# Fitting a minibinder to sigma24

How can a small protein cover oily side chains when charged ones lie among them? Burying nonpolar surface favors association, but taking a charge out of water is costly unless it finds a partner. This is the problem posed by the target, an RNA polymerase sigma24 factor from Actinomycetes.

Target sequence: MGRRDDAFTAYYQARAASMRRTAYLLCGDWHTAEDLVQTAYTKLYLAWHRVSAHDRLDQYVRRIVVRSFLDEKRRGSRREYPTDAVPDVAIDASAPEERMVLAAALGRVASRQRAVLVLRFWEDLSVAETAELLGITEGTVKSHTARGLETLRRALPERYSIGAGDPA

Starting binder, a helical design of 70 residues: MKKKKDDDDDDDEEKALREILAYAMRRLRFLDGINYSDEEIKKMNYDDLSKLMSALLADLLEYQEELIFQ

Co-folded model of the target and the binder:
């Protein structure tokens, strides 16, 4: 009677870290990311028999993580991307500040646009696959991609135009 | 002729990707010592830009994980 539990546990151990990374890129907070992942894997466990075609397990979990994130934002839950995500620990001077700039810039992207960026570039979903997952049109996916990237670009400390002249 | 909204978004998207990635190449030095110039980024097709963007996100995640688990 432990064969389903063993299969679920093996899948969880293999994939939960990756889904936690996806959730982190969405919400900017590891505790919130863990909550999203735990919710998604609880739903997978309850649906394990129904989702028995294991080829689609990642797709099932990914959909729940992303939709749960967006549903929280629609209800007005105040779990915004942290605007001051600077660590309290000592910062290594080698390169940490630029990565924090990029993380903060990603947090300035609106939640629906950020979800599209994460699905397109981190999960490597096509425009069509992203549209199907989110229940929106491909045109909307393309628009969210362009707007999200523009917001990310504008949040960088300097304007970087290729060939227009780099900052000194 | 092409639809305005779809084509305009693709052009804006590529422009933003190139600028973000140029910033990352100059400031972060994160892709296993790979250092693409502005001219090389200008020559990248969309698939190459997308892969480099994924690598940027992976580097960001790796840094954040090390910060937490040190």
């Amino acid at each position: 009677m432990g064969r389903r539990d063993d299969a679920f546990t093996a899948y969880y151990q293999a994939r939960a870290a990756s889904m936690r990374r996806t959730a982190y890129l969405l919400c900017g907070d590891w505790h919130t990311a863990e909550d999203l992942v735990q919710t998604a894997y609880t739903k997978l466990y309850l649906a394990w028999h129904r989702v028995s075609a294991h080829d689609r397990l990642d797709q099932y979990v990914r959909r729940i993580v992303v939709r749960s994130f967006l549903d929280e934002k629609r209800r007005g839950s105040r779990r915004e991307y942290p605007t001051d995500a600077v660590p309290d620990v000592a910062i290594d001077a080698s390169a940490p500040e630029e990565r924090m700039v990029l993380a903060a810039a990603l947090g300035r992207v609106a939640s629906r646009q950020r979800a599209v960026l994460v699905l397109r570039f981190w999960e490597d979903l096509s425009v069509a696959e992203t549209a199907e997952l989110l229940g929106i049109t491909e045109g909307t996916v393309k628009s969210h991609t362009a707007r999200g990237l523009e917001t990310l670009r504008r949040a960088l400390p300097e304007r970087y135009s290729i060939g227009a002249g780099d900052p000194a | 002729m092409k639809k305005k909204k779809d084509d305009d978004d693709d052009d804006d998207e590529e422009k933003a990707l190139r600028e973000i990635l140029a910033y990352a190449m100059r400031r972060l030095r994160f892709l296993d010592g790979i250092n693409y110039s502005d001219e090389e980024i200008k020559k990248m097709n969309y698939d190459d830009l997308s892969k480099l963007m994924s690598a940027l996100l992976a580097d960001l995640l790796e840094y954040q994980e090390e910060l937490i688990f040190q």

Nothing here is measured: the structures are predicted, and every effect on binding is a computational judgment of the modelled interface. Each round edits the template, meaning the best design so far. Edited residues belong to the binder, and the residues they touch belong to the target.

## The binder's first and third helices

Problem 1. D9 grazes target S143 and A146, while R27 lies against E98 and forms a salt bridge with E158. What does D9V/R27H do?

Solution. Predicted affinity holds steady, and the template stays. V9 finds no lasting partner and H27 only brushes the glutamates, so the salt bridge appears dispensable.

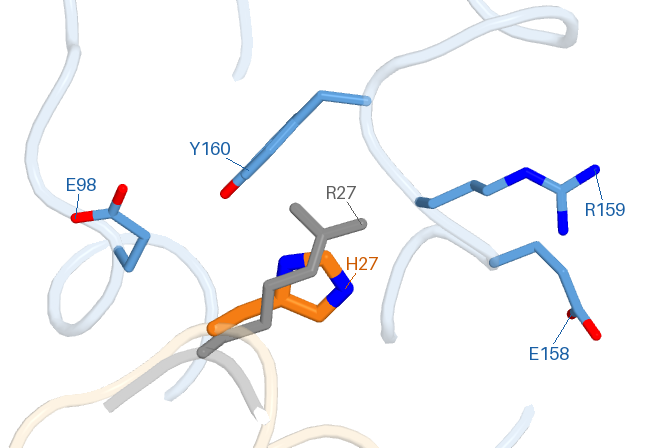
R27H near target E98 and E158, with the old side chain gray, the new one orange and target residues blue. Each close-up shows one of several predicted models, with close polar atoms joined by dashes; the discussion ignores those that don't recur across predictions.

Problem 2. Y46 hydrogen-bonds to target R120 and touches F121; L61 nestles among R21, Y24, L25 and W122. How does Y46W/L61A fare?

Solution. Predicted affinity falls, and the pair is dropped. W46 keeps F121 but loses the hydrogen bond, and A61 no longer reaches Y24 or W122. Binder E13 also loses its salt bridge to R120. Either edit could be responsible.

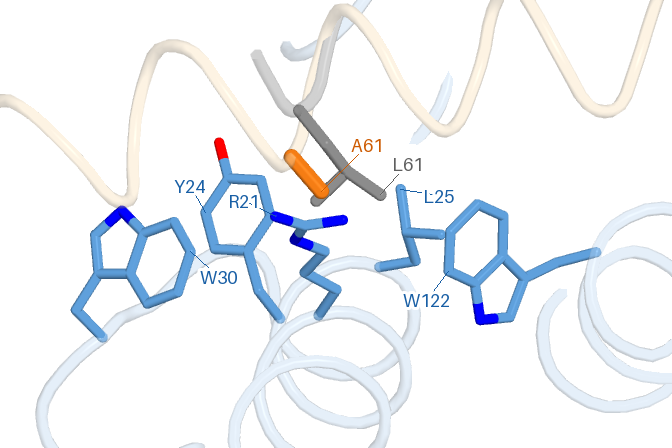
L61A among target R21, Y24, L25 and W122.

Problem 3. L57 touches target L25, F121 and W122, and E65 pairs with R21 beside W30. What follows from L57Y/E65W?

Solution. The variant scores below the template and is set aside. Y57 adds L106 to its neighbors, while W65 keeps W30 without the salt bridge. Placing a hydroxyl in oily surroundings may be costly, as may the bulk at 65.

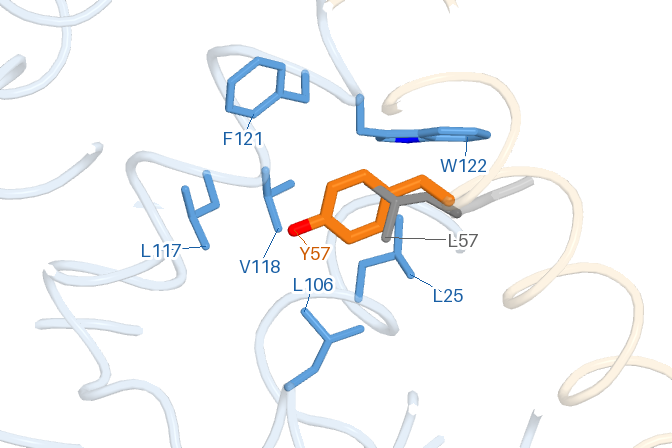
L57Y beside target L25, L106, F121 and W122.

Problem 4. A16 rests on target L149 and R153, and D38 sits near the like-charged D166. Does A16S/D38E matter?

Solution. No change in affinity is expected, so the template stands. S16 retains only L149, and E38 has no regular partner. Neither the lost contact nor the relieved repulsion seems important, unless they cancel.

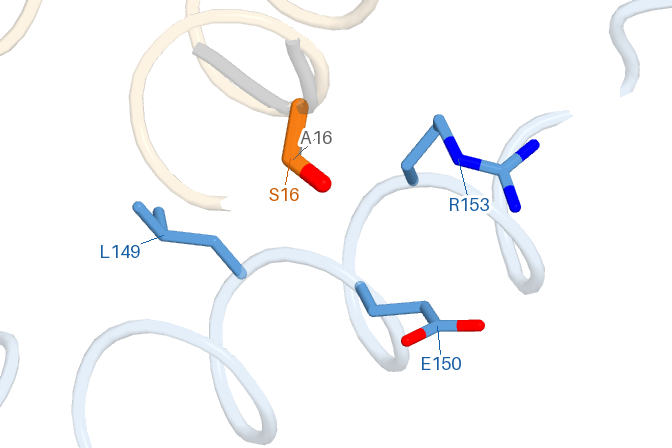
A16S beside target L149 and R153.

Problem 5. I20 fits against target L149, L152 and R153; R26 touches Y160 and pairs with D166. What about I20Y/R26N?

Solution. The pair is predicted to destabilize the complex and is discarded. Y20 keeps the same neighbors, but N26 merely skims R159. The binder settles differently, separating its E19 from target R153. The larger ring may force this movement, or the lost salt bridge may permit it.

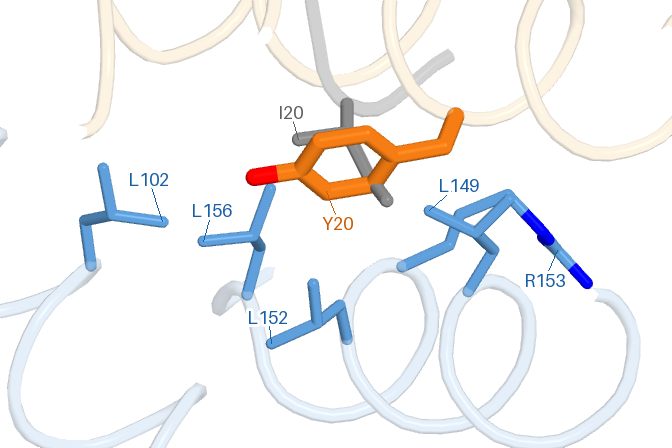
I20Y against target L149, L152 and R153.

## The third helix and its surroundings

Problem 6. Q64 lies against target Y24 and hydrogen-bonds to it, and I68 touches W30. What is the effect of Q64M/I68Y?

Solution. These edits are expected to enhance affinity, and both enter the template. M64 gives up the hydrogen bond but spans Y24 and M100, while Y68 stays on W30. More nonpolar coverage is a plausible reason, though neither edit is tested alone.

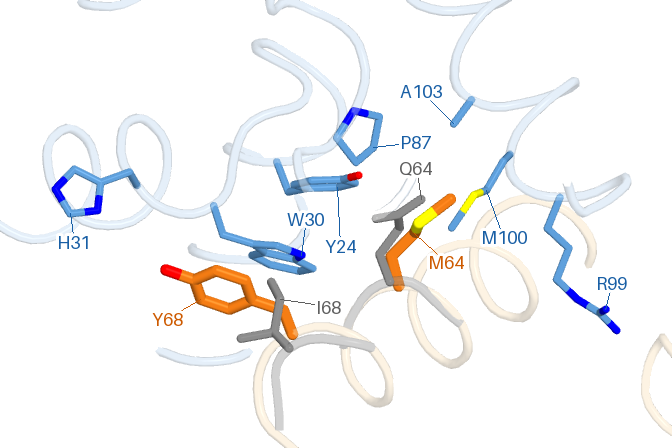
Q64M and I68Y near target Y24, W30 and M100.

Problem 7. E19 forms a salt bridge with target R153 and touches Y160; Y63 covers E97, R99 and M100. How does E19T/Y63W compare?

Solution. It scores level with the template and is not adopted. T19 keeps both neighbors without the charge pairing, and W63 still covers R99 and M100. Another large ring apparently serves at 63.

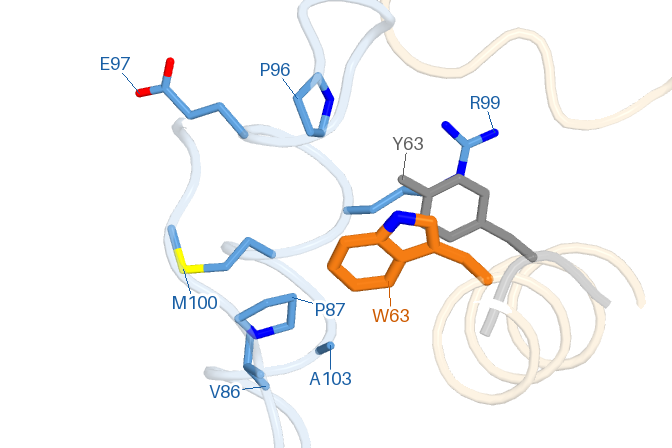
Y63W near target E97, R99 and M100.

Problem 8. Loop residue F30 grazes target R99, and L56 leans on L102. What does F30Q/L56I change?

Solution. Predicted affinity is essentially unmoved, as is the template. Q30 is equally peripheral, and I56 draws back from L102, suggesting that neither position bears much load.

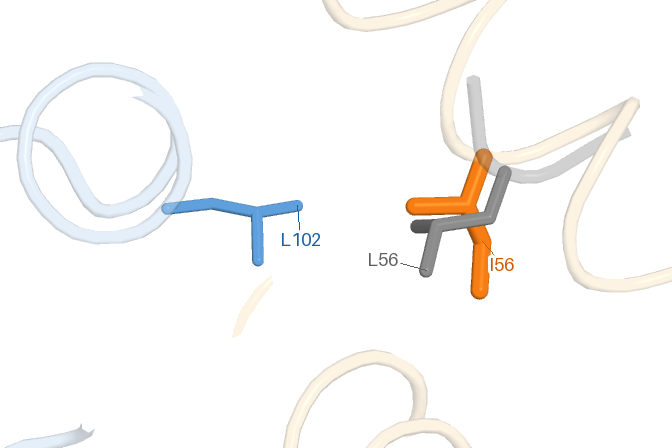
L56I beside target L102.

Problem 9. M53 touches target F121, and M64 spans Y24 and M100. What happens with M53F/M64Q, which restores the glutamine?

Solution. The variant ties with the template, which keeps M64. F53 extends to L149 and L152, while Q64 hydrogen-bonds to Y24 and, through a backbone contact, to W30. Methionine may be unnecessary at 64, or the new ring may compensate for its loss.

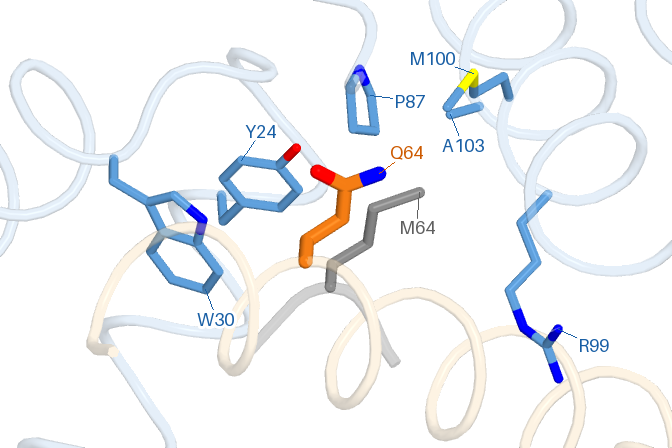
M64Q near target Y24, W30 and M100.

Problem 10. S50 sits against target F121, and Y63 covers E97, R99 and M100. How does S50L/Y63V fare?

Solution. Predicted affinity falls sharply, and the edits are rejected. L50 still meets F121, but binder Y46 loses touch with that ring, and V63 reaches only R99. Since tryptophan is tolerated at 63, valine may be too small; crowding by L50 could also contribute.

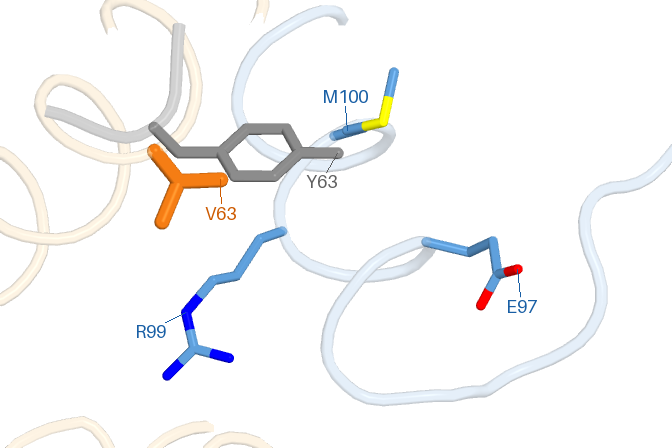
Y63V near target E97, R99 and M100.

## Around target W122, W30 and R99

Problem 11. S54 hydrogen-bonds to the backbone of target F121, and Y68 rests on W30. What comes of S54K/Y68H?

Solution. The modelled complex is about as stable as before, so the template remains. K54 bonds to the backbone of W122 and forms a salt bridge with D124, while H68 keeps W30. An exposed salt bridge may gain little over contact with water.

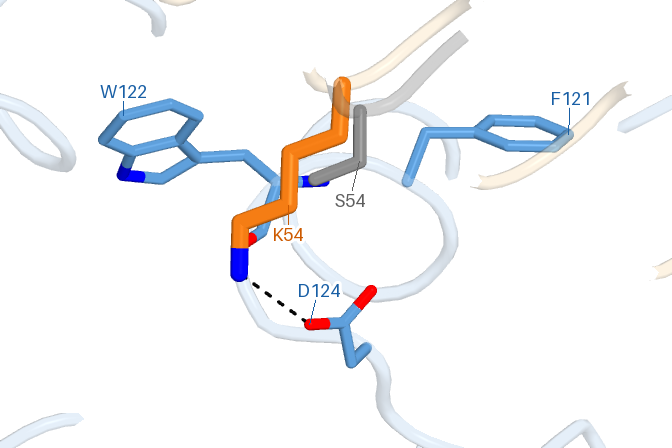
S54K near target F121, W122 and D124.

Problem 12. L57 meets target L25, F121 and W122, and L61 meets R21, Y24, L25 and W122. What does L57F/L61I do?

Solution. Predicted affinity barely moves, and neither edit is kept. F57 trades L25 for L106, and I61 preserves all the leucine's partners. This patch seems to accept other sizable hydrocarbons, which fits the suspicion about the hydroxyl in round 3.

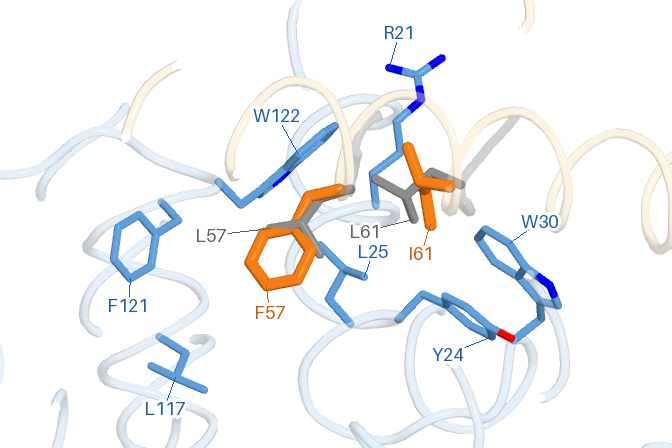
L57F and L61I by target Y24, L25, F121 and W122.

Problem 13. K42 skims target D166 and A168, while L61 occupies the patch formed by R21, Y24, L25 and W122. What about K42R/L61K?

Solution. This pair is predicted to destabilize the complex severely and is abandoned. R42 has no persistent partner. K61 loses Y24 and L25 and brings a positive charge close to R21. Repulsion and poorer nonpolar packing are the likely causes.

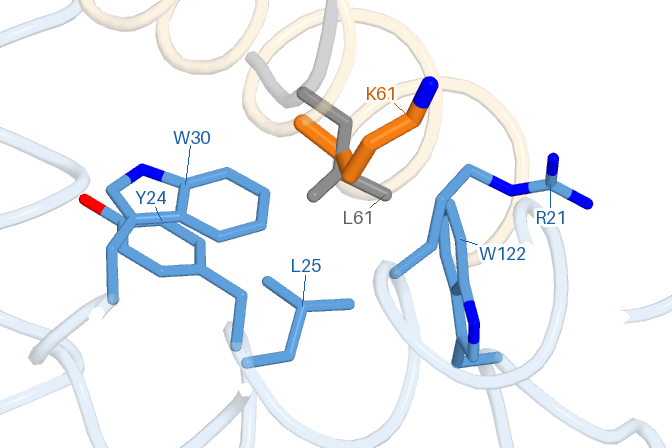
L61K among target R21, Y24, L25 and W122.

Problem 14. Loop residue L28 touches target E98 and R99; E65 pairs with R21 and touches W30. How does L28W/E65N compare?

Solution. It scores on a par with the template, which is retained. W28 additionally reaches L102, and N65 keeps only W30. The salt bridge looks optional, unless the tryptophan offsets its loss.

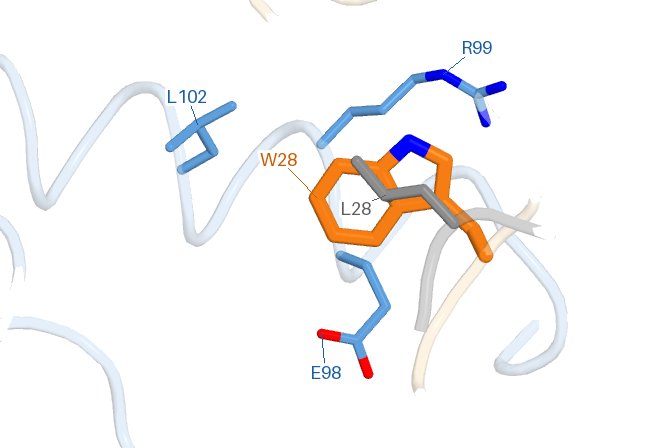
L28W beside target E98, R99 and L102.

Problem 15. D59 forms a salt bridge with target R99, and Y68 rests on W30. What follows from D59T/Y68H?

Solution. The edits are expected to reduce affinity and are left behind. T59 hardly reaches R99, while H68 stays on W30. Because Y68H is tolerated in round 11, the lost salt bridge is the stronger suspect, although S54K could mask a cost there.

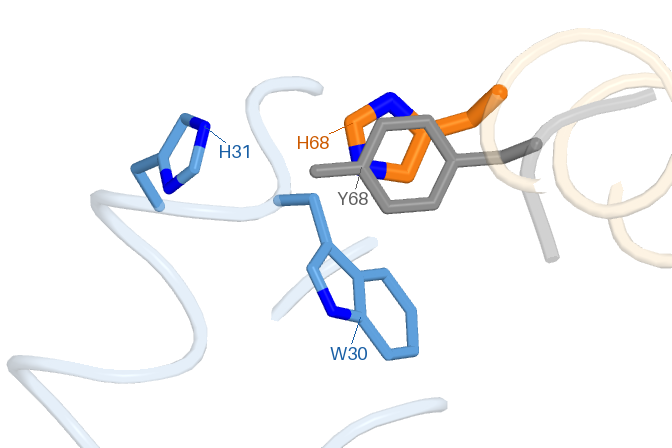
Y68H near target W30 and H31.

Problem 16. L28 lies along target E98 and R99, and L61 contacts R21, Y24, L25 and W122. What is the effect of L28A/L61Q?

Solution. Predicted affinity drops, so the template stands. A28 lets go of R99, and Q61 of Y24. Like alanine and lysine, glutamine probably suits this patch less than leucine or isoleucine, though the shortened loop residue may share the blame.

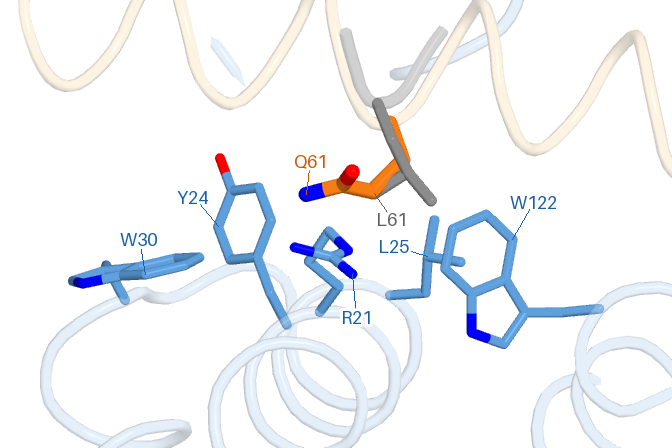
L61Q among target R21, Y24, L25 and W122.

## Along the face of the first helix

Problem 17. L17 touches target F121 and L149, whereas D38 has no regular partner. Does L17V/D38Q make a difference?

Solution. The variant scores below the template and is not kept. V17 retains both neighbors and Q38 remains free, but binder Y46 loses target R120 and F121. The shorter valine may support this cluster less well, an indirect and uncertain explanation.

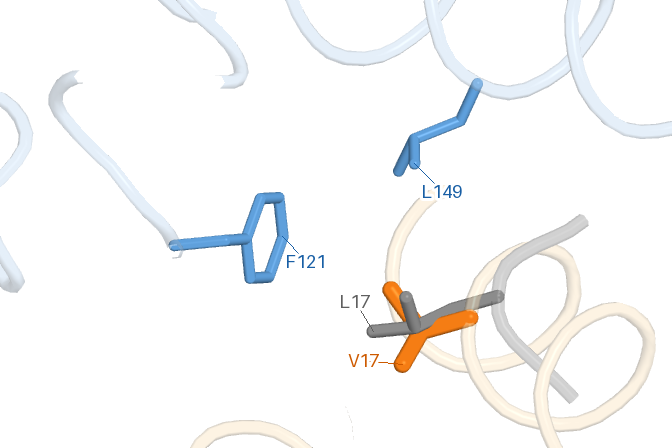
L17V beside target F121 and L149.

Problem 18. E19 pairs with target R153 and touches Y160, and F69 brushes R20 and E34. What does E19Q/F69R do?

Solution. Affinity is expected to stay much the same, and the template is unchanged. Q19 hydrogen-bonds to R153, while R69 makes no lasting contact. As in round 7, position 19 seems not to need a charge.

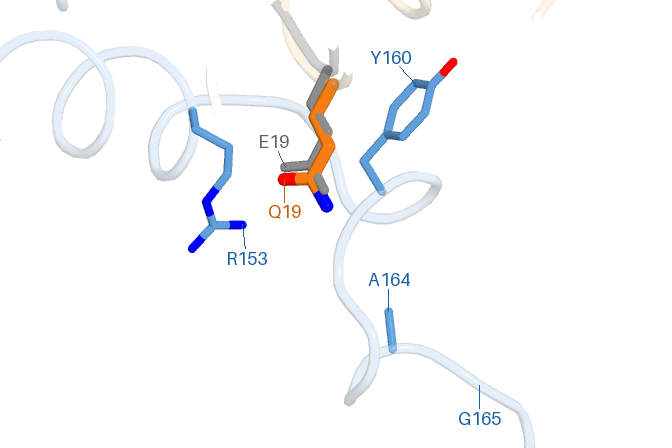
E19Q near target R153 and Y160.

Problem 19. Y23 hydrogen-bonds to target E98 and touches L156, P157 and Y160; R27 now forms a salt bridge with E98. How does Y23W/R27N fare?

Solution. Predicted affinity rises, and this becomes the template. W23 lies against E98, V101, L102, L156 and P157 and hydrogen-bonds to the backbone of P157. N27 touches E98 without a salt bridge. The broad indole probably fills this largely nonpolar hollow better, although its contribution is not isolated.

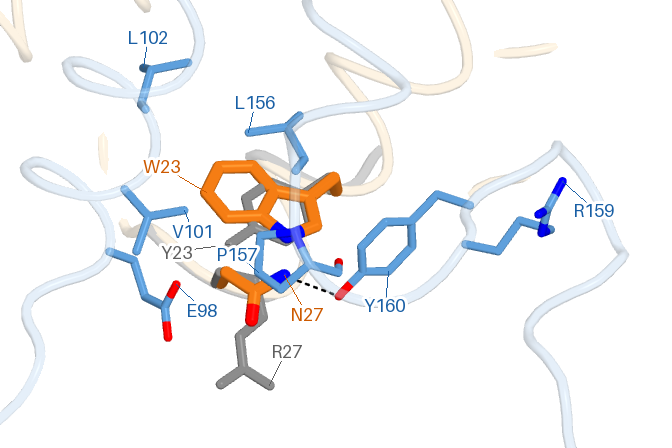
Y23W and R27N near target E98, V101, L102, L156 and P157.

## What the target asks of a binder

The best design carries Y23W/R27N/Q64M/I68Y. It scores far above the start, and its interface is predicted with confidence.

Final sequence: MKKKKDDDDDDDEEKALREILAWAMRNLRFLDGINYSDEEIKKMNYDDLSKLMSALLADLLEYMEELYFQ

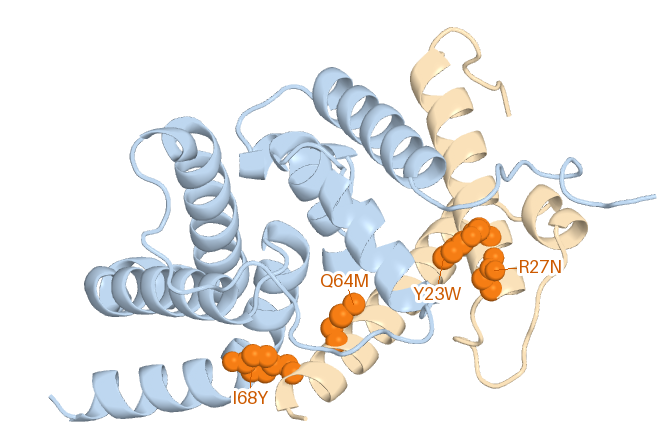
The final complex, with the target pale blue, the binder pale orange and side chains that differ from the start as orange spheres.

The predictions favor a nonpolar core spread over two helices. On the first, binder L17 and I20 cover the target surface around F121, L149 and L152, and W23 reaches between L102 and P157. On the third, positions 57 and 61 suit sizable hydrocarbons against target W122 and its neighbors: leucine or phenylalanine at 57, leucine or isoleucine at 61. A large aromatic is favored at binder position 63, over target R99 and M100, while M64 and Y68 extend the coverage to Y24 and W30.

Among polar contacts, the predictions favor keeping binder D59 on target R99, and binder E13 and Y46 on target R120. Charges at binder positions 19, 27 and 65 appear more negotiable.

Since every edit comes paired, the cautions are inferences. The predictions disfavor small or polar residues at binder position 61, above all a positive charge beside target R21. They also argue against shrinking the side chains at 17 or 63, and against tyrosine at 20 or 57.